# Editing a minibinder against a bacterial response regulator

Our target comes from a bacterial response regulator with CheY-like receiver, AAA-type ATPase and DNA-binding domains. The site combines helical surfaces with neighbouring loops and has a largely hydrophobic centre with charged edges.

Here is the target sequence: MSNPDRLLIVDDNEDILSTFYEFFNSLGYEVKTAADGFDALKILREKPDYFDCLITDLVMPNISGVGLISIVKNEFHNIKTIAMTGYGGHPGALASEARADIVIFKPVDLFKIERKVAELIGRKEN

And here is the starting minibinder, 84 residues long: SSDFDPMAFAEELVEKYGGEVSEKFRKLLEKFIEKLEELPVGEGEYDLLRELVKAAKKELSKEESIFLVDVMIFVIIKRRQAAQ

Here is the predicted structure of the unmutated complex.
Amino acid sequence: MSNPDRLLIVDDNEDILSTFYEFFNSLGYEVKTAADGFDALKILREKPDYFDCLITDLVMPNISGVGLISIVKNEFHNIKTIAMTGYGGHPGALASEARADIVIFKPVDLFKIERKVAELIGRKEN
Amino acid sequence: SSDFDPMAFAEELVEKYGGEVSEKFRKLLEKFIEKLEELPVGEGEYDLLRELVKAAKKELSKEESIFLVDVMIFVIIKRRQAAQ
Repeated sequence: MSNPDRLLIVDDNEDILSTFYEFFNSLGYEVKTAADGFDALKILREKPDYFDCLITDLVMPNISGVGLISIVKNEFHNIKTIAMTGYGGHPGALASEARADIVIFKPVDLFKIERKVAELIGRKEN
Repeated sequence: SSDFDPMAFAEELVEKYGGEVSEKFRKLLEKFIEKLEELPVGEGEYDLLRELVKAAKKELSKEESIFLVDVMIFVIIKRRQAAQ
């Protein structure tokens, strides 16, 4: 590929962001992180054609992952979306209206997530 | 076209997904739909969302705040789509 595969990872938990950053970066992805949905939207608006995939937690303060995915699908429709959700925290049927490309239940297996990212964006094995 | 009714669409989402919502929820929804209709389509909507988040945190439960912000986002999206 002529460009690295580029990810935006959104979660209000700083430890999760650091863990995902280090993991995906070690595999050759270009990774940006955001701690909330407004920061994520600012990044996306500054570089509208830059990212290949968004990975977001659904339960976040301010703008939820449901809201964020809905905006991305409407305004940045080339970006693939992965939602992460926990026990009983699913924001109801509005999450289905957001139409995330993949939903993953916590606790997460980083290698499993990476495999799904790679399939979703068409990344070749190295 | 002028056929899209943001308040009617919002009420449809609340009925379908929201169960019983508080009176404060309904008042904030009505207020912010009115504010949205004063904006040009595609301009100022994210600033309006920031205002809504602050108001919802003051007046509503965490669950109602998340739901109201989500409803408003879907309204904004549908309003943009209707204007295309």

Nothing here is measured; every structure and outcome is computed.

At the start, binder helix 4 lays F67, I73, F74 and I77 across the site, while its D70, R80 and Q81 make polar contacts. Helix 3 faces target F38, R45 and N62, and helix 1 brings Y17 to target A93, L94 and E97. Each candidate edits the best binder so far, which we call the parent.

Candidate 1. The variant with S2P and Y46M is built from the starting design, and it is predicted to be the stronger binder. In helix 3, methionine keeps the tyrosine's contact with target R45 but gives up target I71 and a hydrogen bond to E75, so that bond appears dispensable. Binder position 2, in a loop, makes no lasting contact either way. We cannot divide the credit, and both edits carry forward.

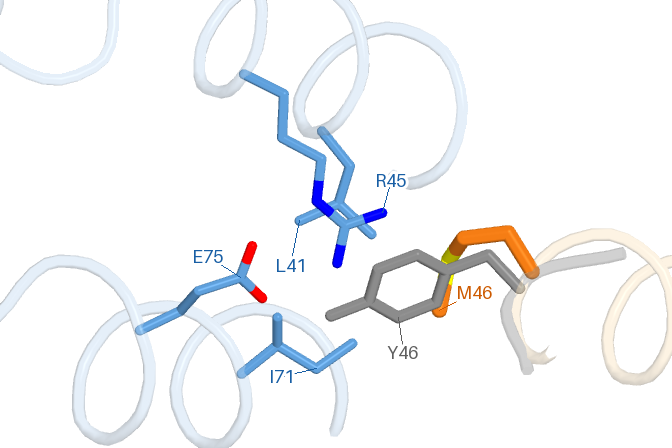
Y46M is shown with target L41, R45, I71 and E75, with the old side chain gray, the new one orange and target residues blue. Only one of the repeated predictions is pictured each time, with dashes for its possible hydrogen bonds; some don't hold up in repeat predictions, and the text doesn't count them.

Candidate 2. The binder bearing V53L and I73Y is predicted to underperform the parent by a wide margin. The parent's V53 rests against target F38 and N62, and its I73 against target I63, G67 and I71. The candidate cannot be placed reliably on the target. Both replacements are larger, so crowding is a plausible cause.

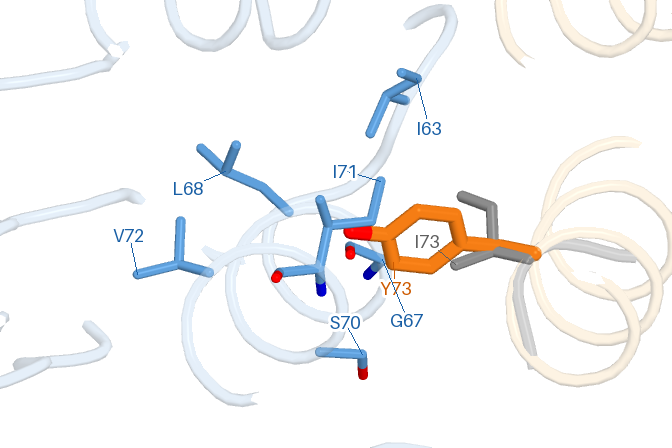
I73Y is overlaid on the parent's pose, near target I63, G67 and I71.

Candidate 3. Once D70S and R80V are in the sequence, affinity is expected to be far lower. In the parent's helix 4, D70 hydrogen-bonds to target S64 and touches V66, while binder R80 forms a salt bridge with target E75, close to the like-charged R45. No trustworthy complex emerges, perhaps because those polar links help position the helix.

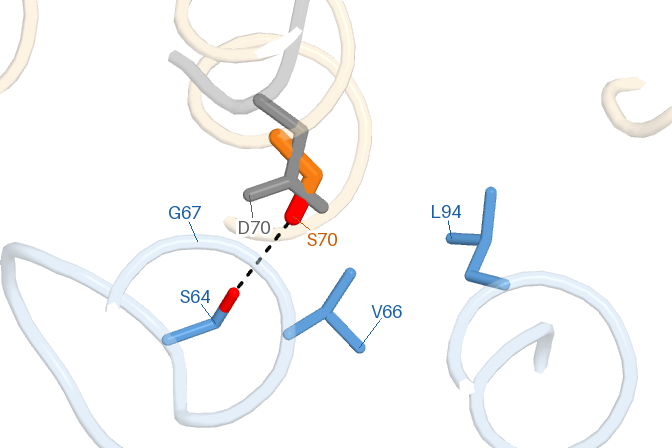
D70S is shown with target S64, V66, G67 and L94.

Candidate 4. Against the parent, Y17V with I66V likely ties on predicted binding. Binder V17 keeps target A93 but loses L94 and E97, hydrogen bond included. Binder K16 now leans on target E97, which may compensate. Binder position 66 only grazes target S64, before and after. The tyrosine seems replaceable, but we keep the parent.

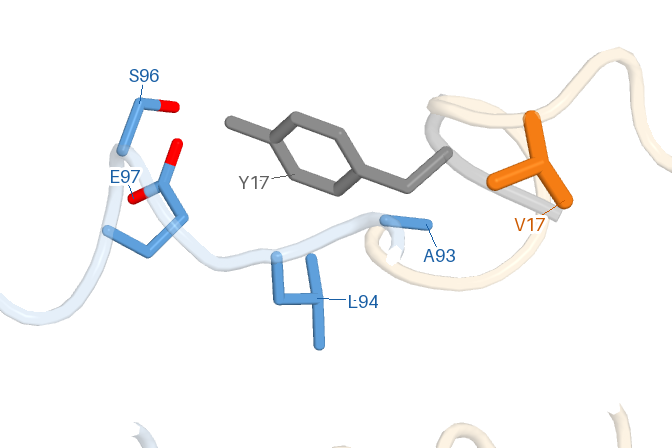
Y17V appears beside target A93, L94, S96 and E97.

Candidate 5. Carrying Y17I and L49F, the binder forms a modelled interaction far weaker than the parent's. The parent's Y17 covers target A93, L94 and E97, and its L49, in helix 3, meets target F38. The new arrangement is uncertain. Since valine is tolerated at binder position 17, suspicion falls on the added bulk at 49, though that edit is not isolated.

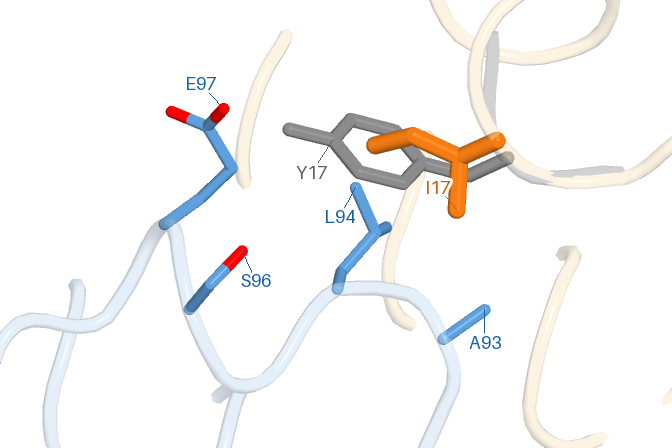
Y17I is overlaid on the parent's pose, near target A93, L94 and E97.

Candidate 6. For D70S with R80Y, predicted affinity is greatly diminished versus the parent. Again we remove the side chains that bond to target S64 and E75, and again there is no dependable pose. An aromatic ring at binder position 80 offers no rescue, but with D70S in both candidates we cannot say which loss matters more.

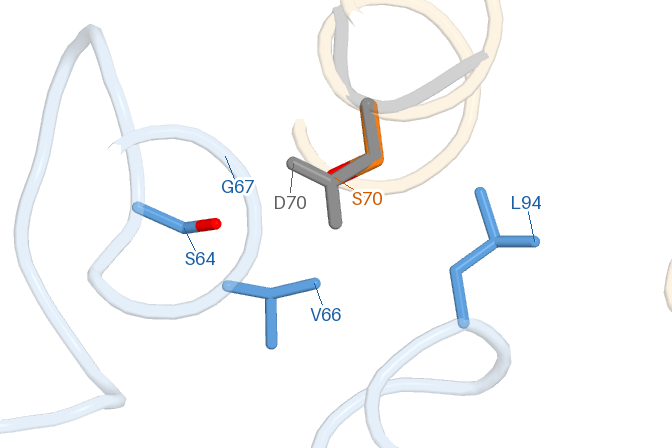
D70S is overlaid on the parent's pose, beside target S64 and V66.

Candidate 7. Built from the parent, the variant with Y17R and F74K is by far the weaker binder in the prediction. Binder K74 gains a salt bridge to target E97 but gives up the ring's packing against target V66, S70 and L94. Binder R17 holds no stable contact, and binder F67 loses target L94. A charge pair seems a poor exchange for so much hydrophobic contact.

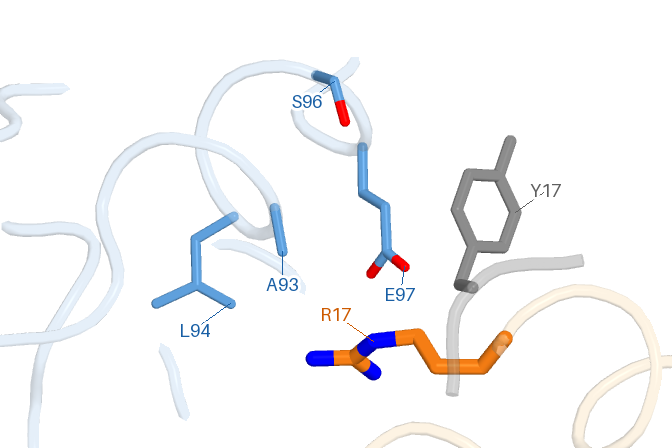
Y17R is drawn with target A93, L94, S96 and E97.

Candidate 8. The binder bearing V53R and F74Q falls far short of the parent in computed binding. The parent's V53 sits against target F38 and N62, and its F74 spans target V66, S70, L94 and E97. The candidate finds no convincing placement. Polar groups are costly to bury without partners, which could apply at either position.

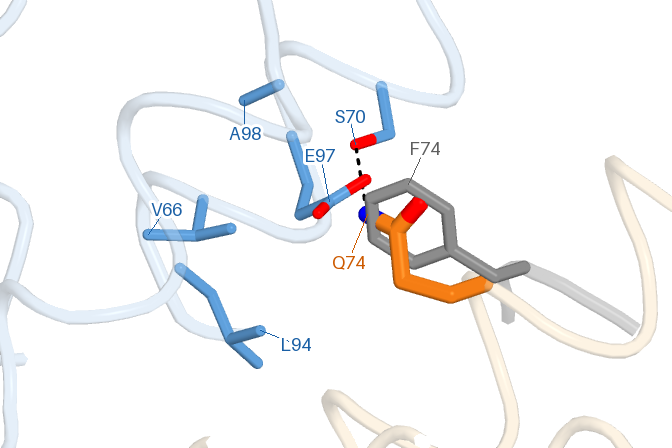
F74Q is shown among target V66, S70, L94 and E97.

Candidate 9. With S65T and V69T in the sequence, expected affinity is much lower. Binder S65 has no persistent target contact and binder V69 merely brushes target N62, yet the candidate has no reliable pose. The contacts do not explain this. Threonine is a modest helix former, so an effect on helix 4 itself is conceivable.

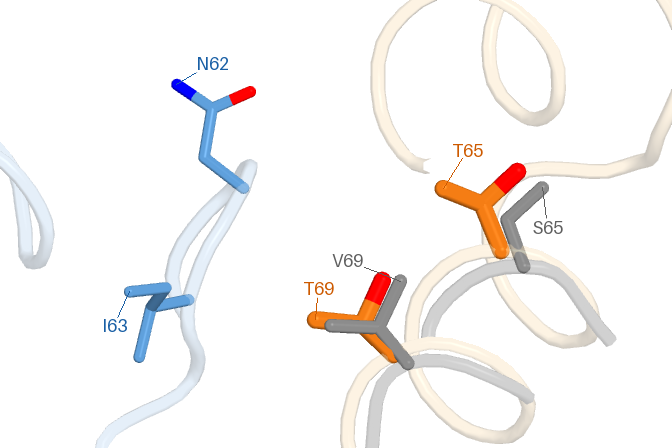
V69T and S65T appear with target N62 and I63.

Candidate 10. Against the parent, I77V likely wins on predicted binding. This single edit shortens a helix 4 side chain by one carbon. Valine still rests on target I71 and N74 but no longer reaches target S70. The smaller group may let the helix settle more comfortably, even with less contact of its own. This candidate becomes the parent.

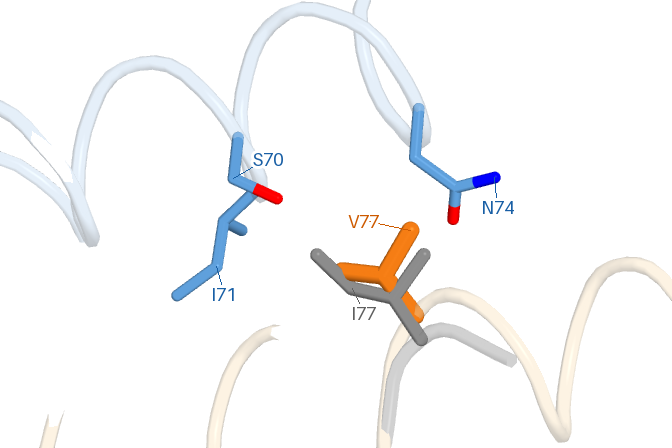
I77V is drawn with target S70, I71 and N74.

Candidate 11. Carrying V69G and V71I, the binder forms a much weaker predicted interaction than the parent does. Glycine loses a faint contact with target N62, while binder position 71 still skims target L94. Farther away, binder M46 leaves target R45, binder V53 leaves target F38, and binder L49 picks up target I63. These helix 4 edits may disturb the fold enough to shift helix 3.

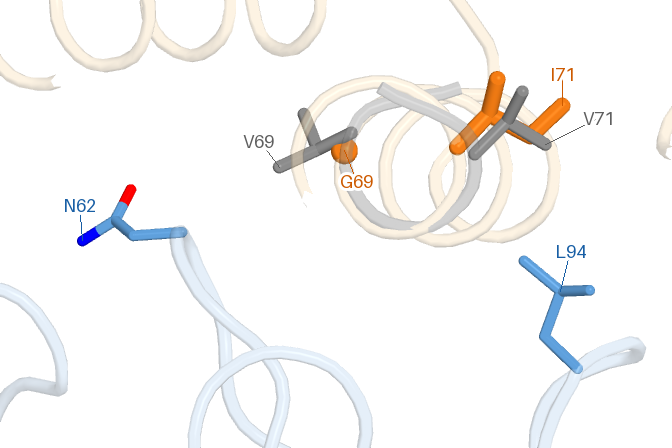
V71I and V69G are shown with target N62 and L94.

Candidate 12. For M46V with D70H, computed affinity is sharply reduced from the parent's. The parent's M46 lies along target R45, and its D70 bonds to target S64. Without a credible pose we can only infer that valine lacks the reach, or that histidine is a bulky, mostly neutral substitute for a carboxylate.

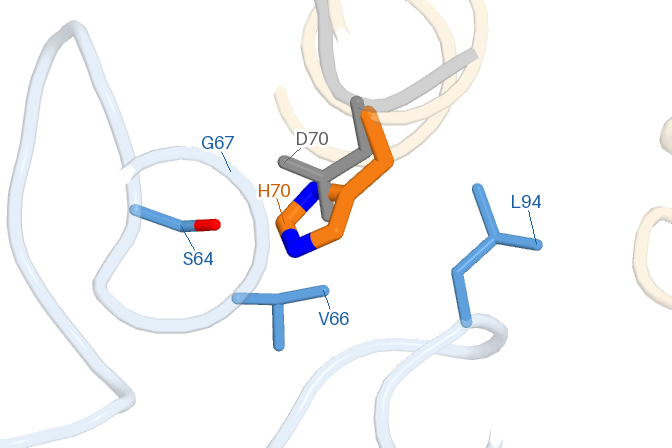
D70H is overlaid on the parent's pose, near target S64, V66 and L94.

Candidate 13. The variant with D70N and I73L, made from the parent, is predicted to be a much weaker binder. Both edits look conservative: one removes the charge facing target S64, and the other moves a side-chain branch over target I63, G67 and I71. Even so, no well-defined complex results, suggesting that the charge, the precise shape or both matter here.

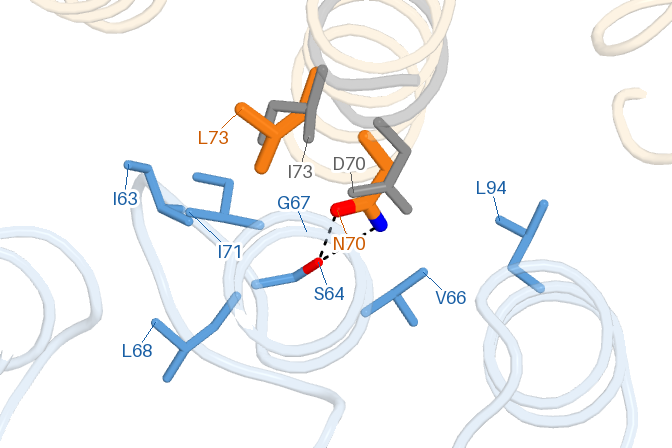
I73L and D70N appear with target I63, S64, G67 and I71.

Candidate 14. The binder bearing F74L is predicted to underperform the parent severely. Leucine keeps target L94 and E97 but misses target V66 and S70, and binder F67 loses target A93. Here the edit stands alone, so we can assign the loss to it. Hydrophobicity is apparently not enough, and the breadth of the ring probably matters.

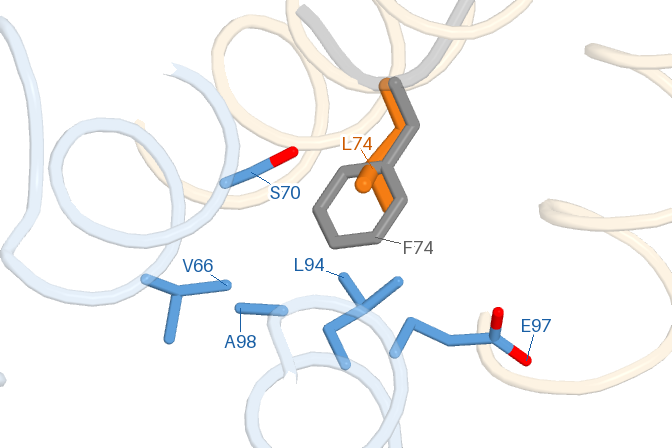
F74L is drawn among target V66, S70, L94 and E97.

Candidate 15. Once Y17F and M72V are in the sequence, affinity is expected to be higher. Binder F17 still packs against target L94 and E97, without the hydrogen bond or the contact with target A93. Binder position 72, in helix 4, has no sustained target contact either way. The gain could come from shedding the hydroxyl or from better packing within the binder. Both edits join the parent.

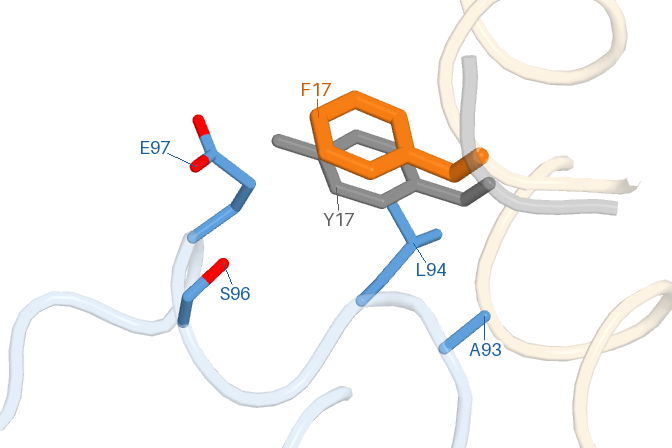
Y17F is shown beside target A93, L94, S96 and E97.

Candidate 16. Against the parent, R50E with I73G likely loses heavily on predicted binding. The parent's R50 lies against target F38, and its I73 covers target I63, G67 and I71. The candidate's placement is unresolved. Glycine probably leaves a cavity and loosens helix 4, and the charge reversal in helix 3 may add to the cost.

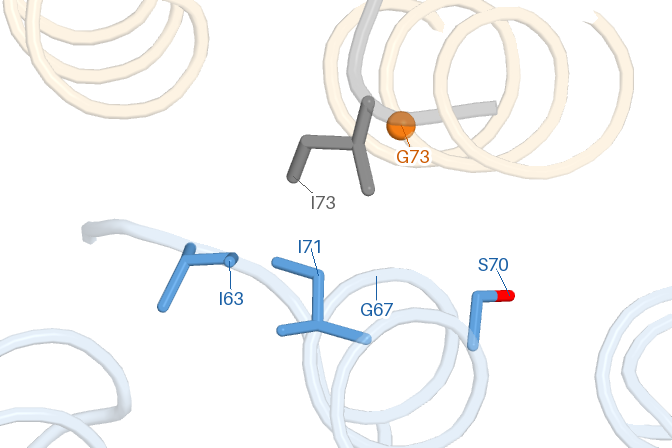
I73G appears with target I63, G67, S70 and I71.

Candidate 17. Carrying M46Y and V77I, the binder forms a weaker modelled interaction than the parent's. Both edits restore starting residues. Binder Y46 regains target I71 and the hydrogen bond to E75, but lacks methionine's contact with target L41. Binder I77 reaches target S70 again, while binder I73 loses target I63 and binder R80 moves away from target R45. The bulkier pair may seat the helices less well.

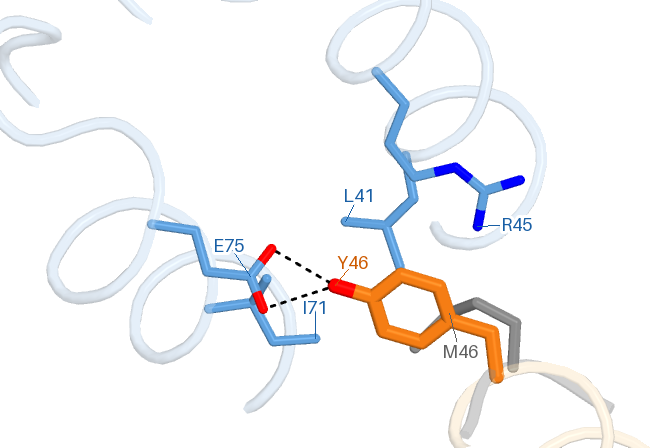
M46Y is drawn with target L41, R45, I71 and E75.

Candidate 18. For M46W, predicted affinity is diminished versus the parent. Tryptophan keeps target R45 but trades target L41 for I71, and binder L49 gains target I63. Tyrosine makes the same trade, which suggests that a flexible chain suits this corner better than a rigid ring.

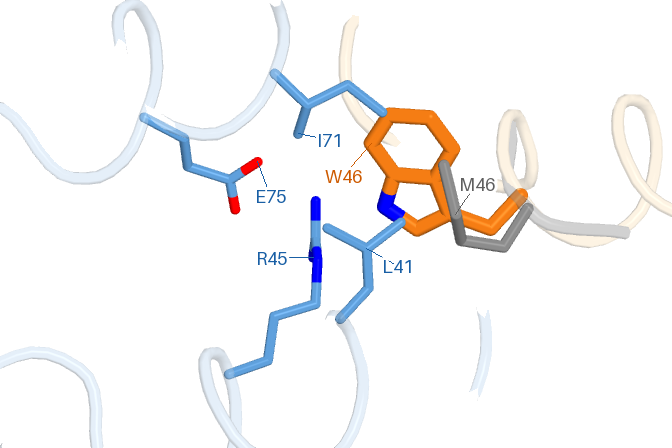
M46W is shown with target L41, R45, I71 and E75.

Candidate 19. The variant with R50F and Q81Y is built from the parent, and it is computed to be far the weaker binder. Binder F50 still meets target F38, but binder L49 no longer does, so the new ring may displace its neighbour. Binder Y81 loses glutamine's glancing contact with target N74. Either edit could be responsible.

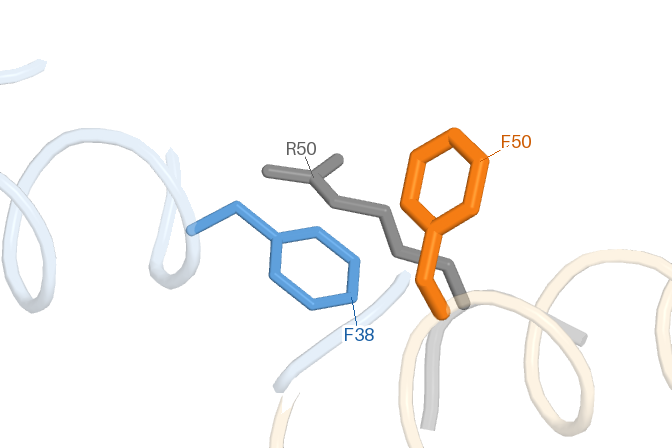
R50F appears beside target F38.

The best design overall is therefore candidate 15. It carries S2P, Y17F, Y46M, M72V and I77V, and it is predicted to bind far better than the start, with a confidently modelled interface.

Here is its sequence: SPDFDPMAFAEELVEKFGGEVSEKFRKLLEKFIEKLEELPVGEGEMDLLRELVKAAKKELSKEESIFLVDVVIFVIVKRRQAAQ

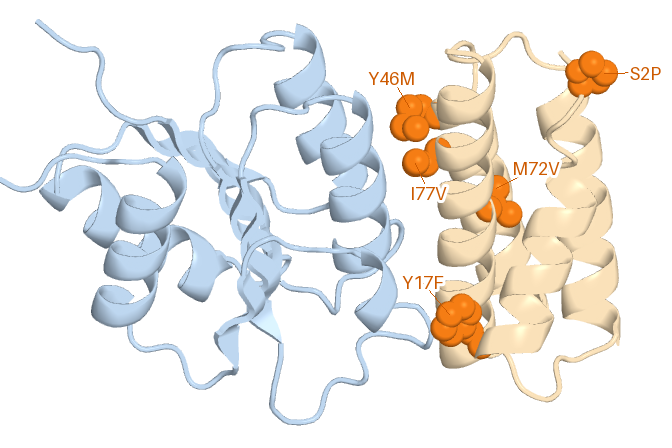
The whole final complex shows the target in pale blue and the binder in pale orange, with side chains that differ from the start as orange spheres.

So what does this target want? Along binder helix 4, the predictions favor a broad phenylalanine at 74 over target V66, S70 and L94, isoleucine at 73 over target I63, G67 and I71, and a compact valine at 77. They also favor keeping the binder's acidic D70 for target S64 and its basic R80 for target E75. Single edits support the choices at 74 and 77, while the others rest on paired edits.

Around that core, the predictions favor flexible methionine at binder position 46, against target L41 and R45, and the binder's L49, R50 and V53 around target F38. Binder position 17 does well with phenylalanine and appears not to need a hydrogen bond. The predictions argue against extra bulk near target F38, polar groups in place of central hydrophobic ones, and glycine or threonine substitutions in helix 4, even at positions that scarcely meet the target.